The target is a bacterial Pleckstrin homology domain-containing protein, or one domain of it: MASLSVHPDRLEIHLTRTERTFAVRRDSIVVKRENIRSVIIAEDPWIWLRGIRSPGTFIPLVLAAGTWKFHGGKDFVSIKRQRQAVVIDLVDEEFSRLILTSQHAPDLIASLKLPAV

The starting design is a 76-residue minibinder: DEDEEEESEEEYLDDVRNFLEDIFEDFSDKKVIEYIYEKLLDNFRQIRREFGDEADEEIDKLIRYLYEIYKKYRNQ

Co-folded model of the target and the binder:
């Protein structure tokens, strides 16, 4: 599972060496806190996938890791199994959306001080 | 000078083991385990193309290690 660190100005998505390999990325992901539009809890993250893996690892209902491209943007995905995930919508960032398996979504939402919607 | 405590190969392989075991551990159907194994192998061709030469040795190690873990769960 990706590790999330909330800072005054940014959210860091820390990827281990193994996670970067399966996601086909060299680096972790950093987004500006001001660019976070919303954070919600997804009980079934698989229905949130859009577009086509490019690049990354995709085994339906088992593992999705990497970049999903679609018309008008791309999402970063890190989903393992049928586990709860956070869906983070972004503006003015490399990715339009992050879909990340996480057990601590309420704590993330509280730390980001986002409206409860 | 780089005296950073590098992640040893043993620490890295332990992380890979944990990652892969987390994928396999809830499955007992051999057909499903074999499907997951085959899909991970197929993905390594794509991973190698995207990372290029810098990942070749790492990918080769992962393929060998994946086979060992697959055999563990296939034979349980």
């Amino acid at each position: 599972m990706a590790s999330l660190s909330v800072h005054p100005d940014r959210l860091e998505i820390h990827l281990t060496r193994t996670e970067r390999t399966f996601a086909v990325r060299r680096d972790s992901i950093v987004v500006k806190r001001e660019n976070i539009r919303s954070v919600i809890i997804a009980e079934d993250p698989w229905i949130w996938l859009r577009g086509i893996r490019s690049p990354g690892t995709f085994i339906p209902l088992v593992l999705a890791a990497g970049t999903w491209k679609f018309h008008g943007g791309k999402d970063f995905v890190s989903i393992k199994r049928q586990r709860q995930a956070v869906v983070i919508d972004l503006v003015d960032e490399e990715f339009s959306r992050l879909i990340l398996t996480s057990q601590h979504a309420p704590d993330l939402i509280a730390s980001l001080k986002l409206p409860a919607v | 000078d780089e005296d950073e405590e590098e992640e040893s190969e043993e620490e890295y392989l332990d992380d890979v083991r944990n990652f892969l075991e987390d994928i396999f551990e809830d499955f007992s159907d051999k057909k499903v385990i074999e499907y997951i194994y085959e899909k991970l192998l197929d993905n390594f061709r794509q991973i190698r193309r995207e990372f290029g030469d810098e990942a070749d040795e790492e990918i080769d190690k992962l393929i060998r290690y994946l086979y060992e873990i697959y055999k563990k769960y296939r034979n349980q």

The target site combines a helix carrying R17, T18, T21 and F22, strands carrying R53, T57, I59 and L63, and loops carrying V24, R26 and R81. The binder meets this mix of nonpolar, polar and positively charged side chains mainly through its first two helices. All structures and outcomes here are computed rather than measured, so each verdict on binding is a prediction from a modeled interface.

Problem: Binder L20, in helix 1, rests against target F22. What does L to I at position 20 do?

Solution: The variant scores about the same, and the starting design remains the incumbent. Isoleucine also reaches target F22, so either branched shape seems acceptable.

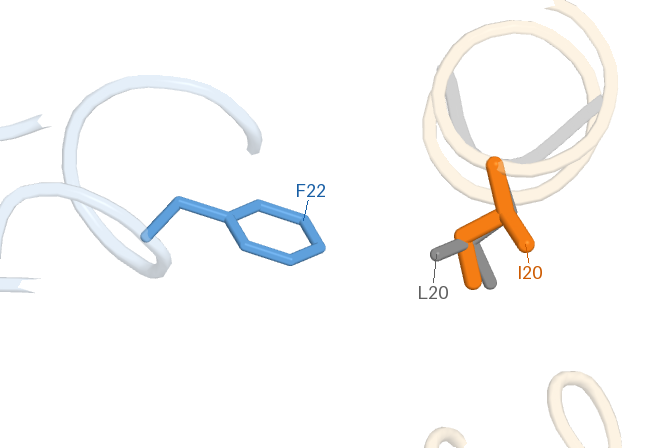
L to I at position 20 beside target F22, with the old side chain gray, the new one orange and target residues blue. The close-ups each come from a single predicted structure, whose polar contacts are dashed; the text counts only contacts that most of the models share.

Problem: Binder S28 sits in a loop and has no lasting contact with the target. How does S to T at position 28 fare?

Solution: It outperforms in silico and becomes the incumbent. Threonine makes no steady contact either, but binder I23 and E25 gain backbone hydrogen bonds to target R81, while binder D26 loses its packing and salt bridge there. The branched side chain may act indirectly by reshaping the loop.

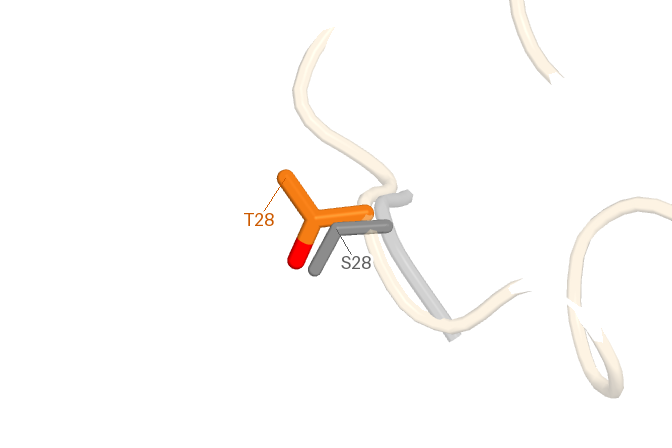
S to T at position 28, with no target residue near enough to draw.

Problem: Binder F51, in helix 2, lies against target T21, V24, R25 and R26. What follows from F to N at position 51?

Solution: The mutation is predicted to weaken binding greatly. Asparagine only grazes target V24, and its small polar amide probably cannot replace the ring's broad packing surface.

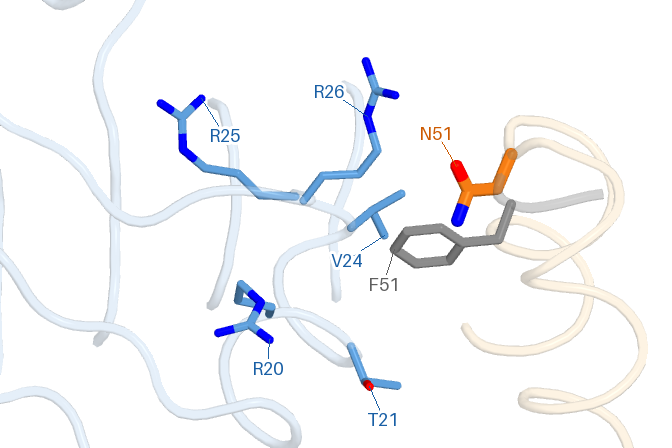
F to N at position 51, with target T21, V24, R25 and R26.

Problem: In the incumbent, L40 of helix 2 touches target I59. How does L to F at position 40 compare?

Solution: It is inferior by the score. The ring reaches target F22, I59 and L63, but binder Q46 loses its hydrogen bond to target G56, and binder I47 leaves target T21. The extra bulk may displace the rest of the helix.

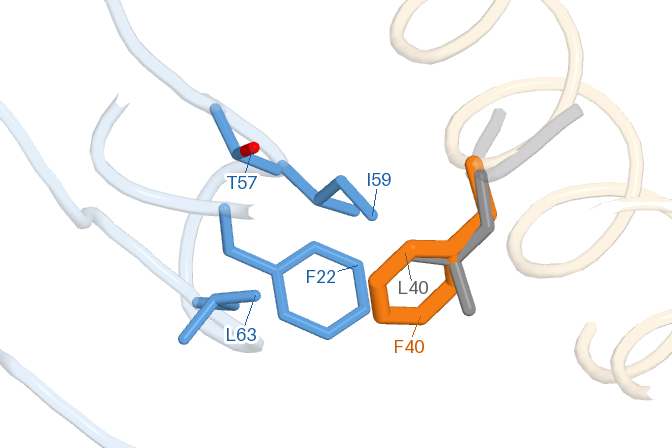
L to F at position 40, with target F22, I59 and L63.

Problem: Binder L62, in helix 3, leans on target T21. What happens with L to A at position 62?

Solution: The calculation strongly disfavors it. Alanine loses that contact, and binder F51 loses target T21 and R25. The longer side chain may both touch the target and support nearby binder residues.

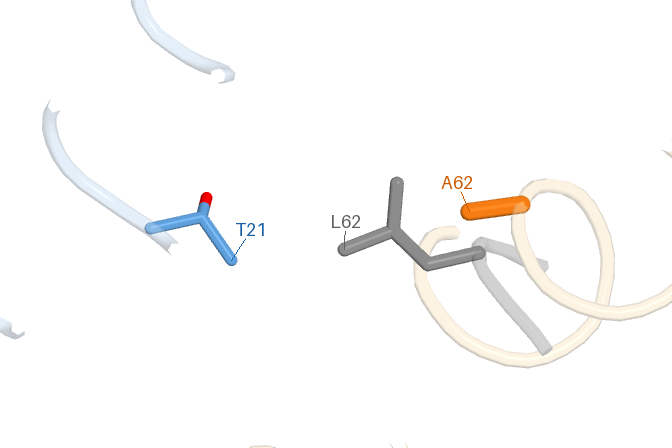
L to A at position 62, with target T21.

Problem: The ring of binder F51 spans target T21 and V24 through R26. What does F to L at position 51 do?

Solution: This variant underperforms in silico. Leucine just brushes target V24, which suggests that hydrophobicity without the ring's size and flat shape is not enough.

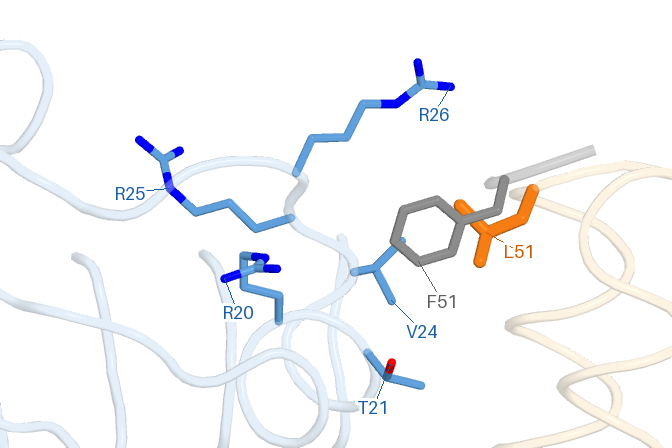
F to L at position 51, with target T21, V24, R25 and R26.

Problem: Binder N43, in helix 2, hydrogen-bonds to target R53 and T57 and also sits against the latter. How does N to Q at position 43 fare?

Solution: Binding is predicted to weaken. Glutamine still touches target T57 but bonds to the backbone of target G56, a partner that binder Q46 loses. The added length seems to redirect the amide at a neighbor's expense.

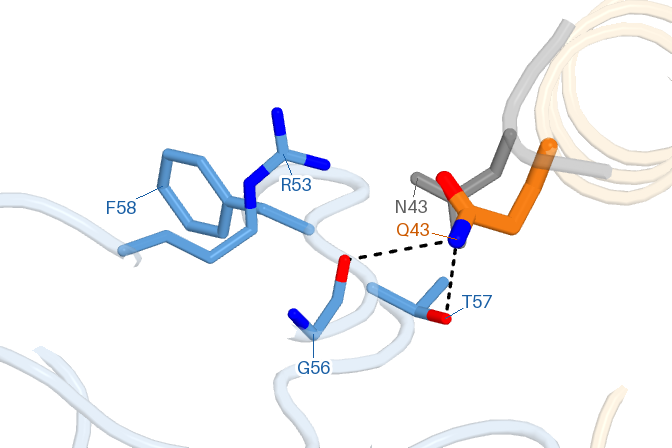
N to Q at position 43, with target R53, G56 and T57.

Problem: The contacts of binder F51 include two target arginines, R25 and R26. What comes of F to D at position 51?

Solution: It is disfavored by the calculation. Aspartate could in principle pair with arginine, yet it holds no steady target contact. Lost aromatic packing is again the likely cost, though the contacts do not explain why asparagine fares worse.

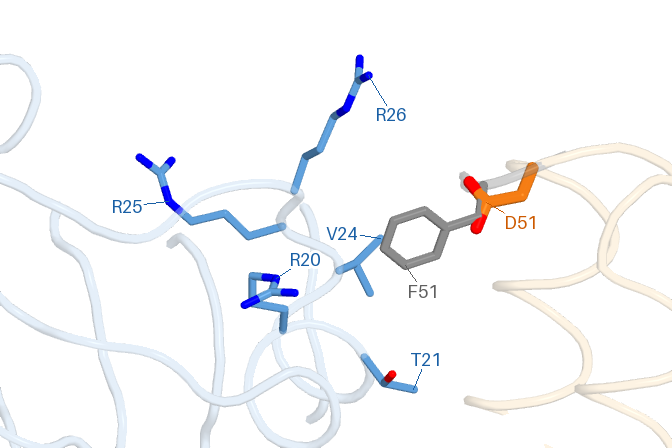
F to D at position 51, with target T21, V24, R25 and R26.

Problem: Binder F19, in helix 1, nestles among target T18, E19, F22, L63 and K80. What does F to D at position 19 do?

Solution: The variant is far inferior by the score. Aspartate keeps target T18 and hydrogen-bonds to target T16, but gives up the other packing and sits near the negative charge of target E19. Lost nonpolar burial and charge repulsion probably both contribute.

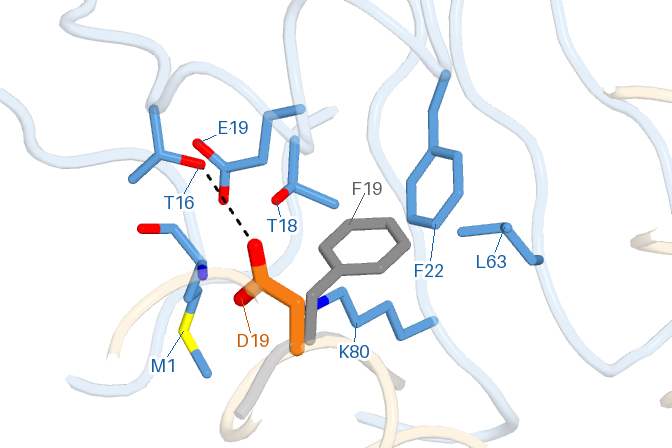
F to D at position 19, with target T16, T18, E19, F22, L63 and K80.

Problem: Binder L62 meets target T21 from helix 3. How does L to M at position 62 compare?

Solution: The calculation finds little difference, and the incumbent stays. Methionine preserves the contact with target T21, apparently supplying the nonpolar reach that alanine lacks.

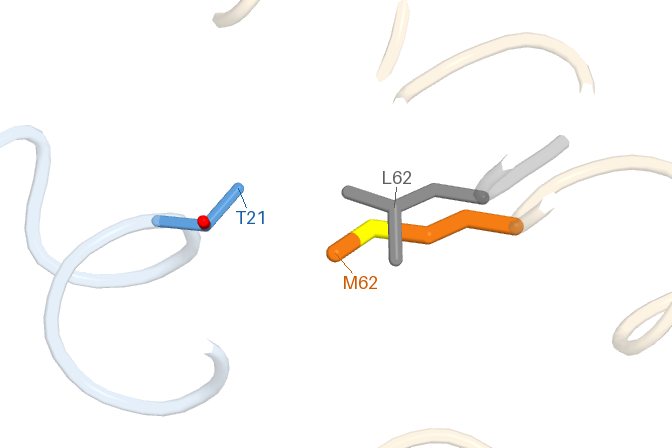
L to M at position 62, with target T21.

Problem: Binder Y12, in helix 1, lies against target R17. What follows from Y to F at position 12?

Solution: It underperforms in silico. The ring still meets target R17, while farther away binder E25 loses its backbone bond to target R81 and binder F51 leaves target T21. The hydroxyl seems to matter, but the local contacts do not show why.

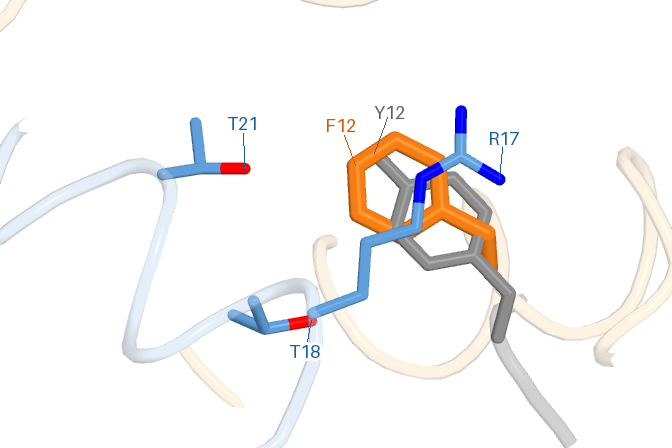
Y to F at position 12, with target R17, T18 and T21.

Problem: Binder N43 forms hydrogen bonds with target R53 and T57. What happens with N to T at position 43?

Solution: The mutation is predicted to strengthen binding greatly, and it joins T28 in the new incumbent. Threonine keeps a hydrogen bond to target T57 and adds packing against target F22. Binder V16 and L20 also gain contact with that ring, and binder Y12 bonds to target T21. A short side chain with both a hydroxyl and a methyl probably suits this boundary between polar and nonpolar surface better than either amide.

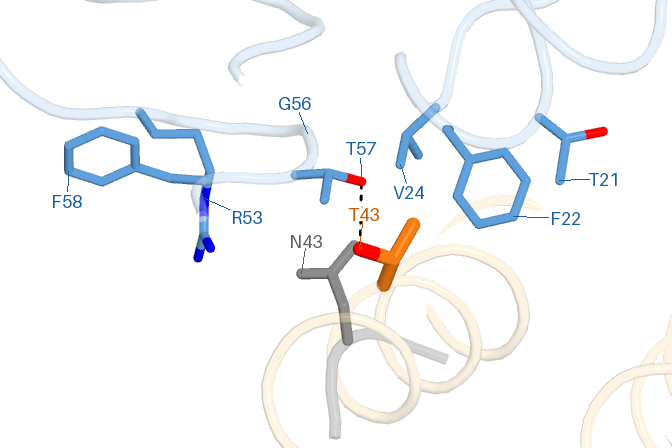
N to T at position 43, with target F22, R53 and T57.

Problem: Binder E4, in the opening loop, has no persistent target partner. What does E to D at position 4 do?

Solution: Predicted binding is essentially unchanged, so the mutation is not kept. Aspartate retains the charge and likewise stays off the interface.

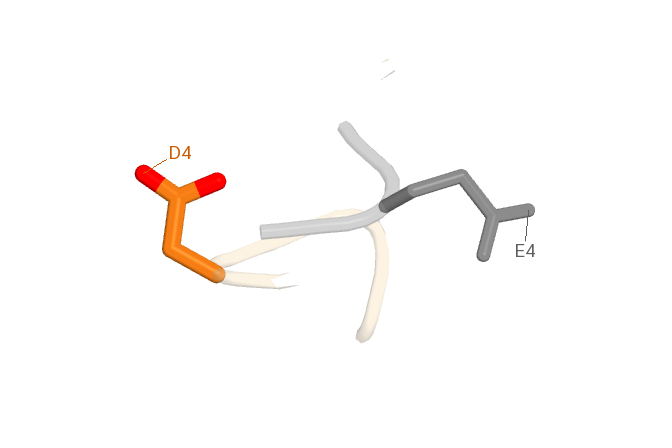
E to D at position 4, with the old binder overlaid on the new pose and no target residue near enough to draw.

Problem: Binder V16, in helix 1, now touches target T18 and F22. How does V to H at position 16 fare?

Solution: It roughly ties in silico, and valine stays. Histidine touches and hydrogen-bonds to target T18 but loses target F22, while binder D15 loses its own bond to target T18. The gains and losses may cancel.

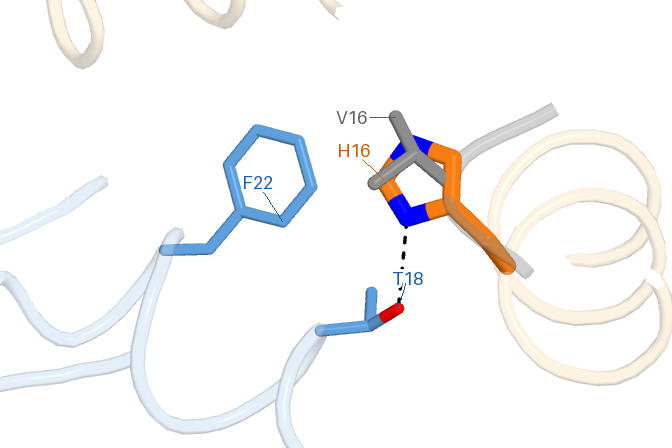
V to H at position 16, with target T18 and F22.

Problem: Binder E7, in a loop, only skims target R17. What comes of E to Y at position 7?

Solution: The score hardly moves, and the incumbent stands. Tyrosine makes similarly faint contact with target R17, so its ring appears to add little.

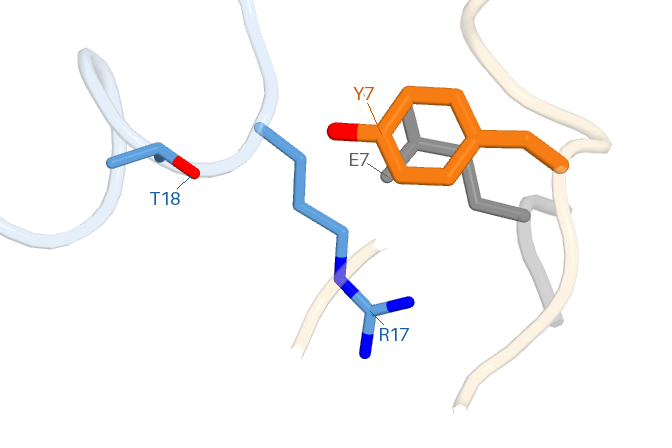
E to Y at position 7, with target R17 and T18.

Problem: Binder E58, in helix 3, forms a salt bridge with target R17. What does E to L at position 58 do?

Solution: The calculation neither favors nor disfavors it, and glutamate is retained. Leucine scarcely reaches target R17. The lost bridge may be worth little because binder E9 also pairs with that arginine in the incumbent.

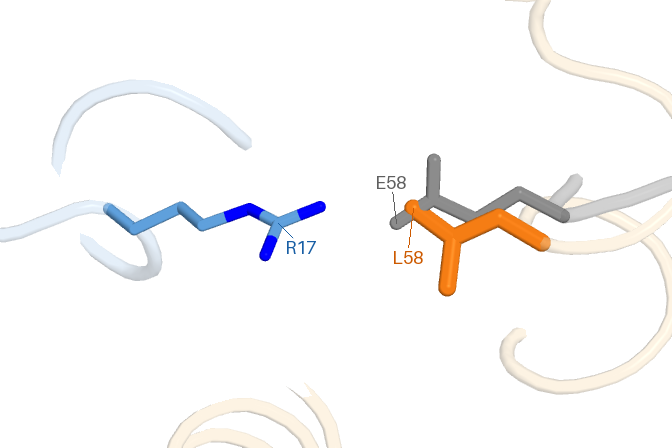
E to L at position 58, with target R17.

Problem: Binder K39, in helix 2, rests on target I59. How does K to M at position 39 compare?

Solution: The variant is level by the score and is not adopted. Methionine also rests on target I59, suggesting that this contact uses lysine's carbon chain more than its charge.

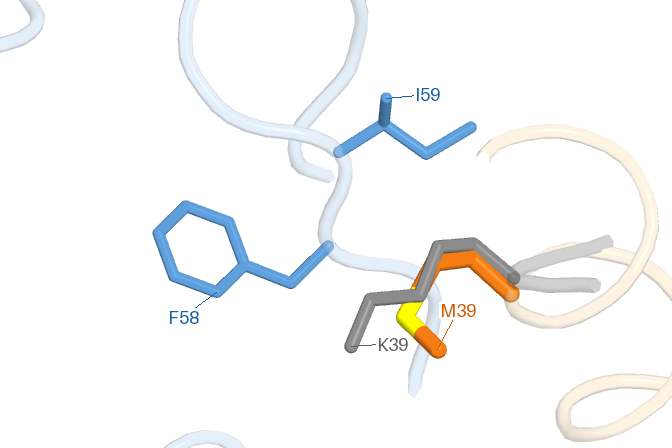
K to M at position 39, with target F58 and I59.

Problem: Binder E7 has only marginal contact with target R17. What happens with E to M at position 7?

Solution: No real change in binding is predicted, and the incumbent remains. Methionine, like tyrosine, merely grazes target R17, so the position seems too peripheral to matter much.

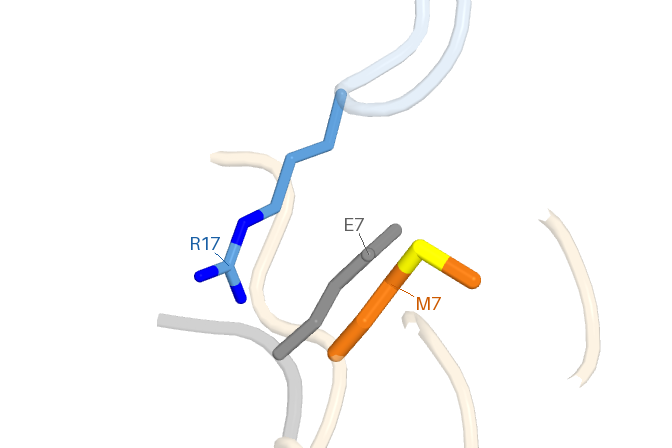
E to M at position 7, with target R17.

The best design carries S to T at position 28 and N to T at position 43. It far outperforms the start in silico, and its interface is modeled with confidence: DEDEEEESEEEYLDDVRNFLEDIFEDFTDKKVIEYIYEKLLDTFRQIRREFGDEADEEIDKLIRYLYEIYKKYRNQ

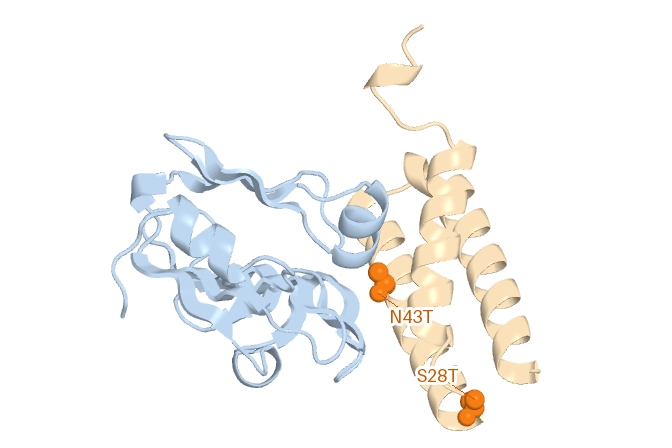
The whole final complex, with the target pale blue, the binder pale orange and the changed side chains T28 and T43 as orange spheres.

The predictions favor a binder that surrounds target F22 with nonpolar groups, here from binder V16, F19, L20, L40, T43 and F44. At binder position 43 they prefer compact threonine, which touches that ring while bonding to target T57. They also favor phenylalanine at binder positions 19 and 51, tyrosine at 12, and a long nonpolar side chain such as leucine or methionine at 62. Threonine is preferred at 28, possibly because it helps present the nearby backbone to target R81.

The calculation argues against replacing binder F19 with an acid, giving up the ring at 51, shortening 62 to alanine, enlarging 40 to phenylalanine or lengthening 43 to glutamine. Binder positions 4, 7, 16, 20, 39 and 58 tolerate the mutations tried, with no clear predicted gain.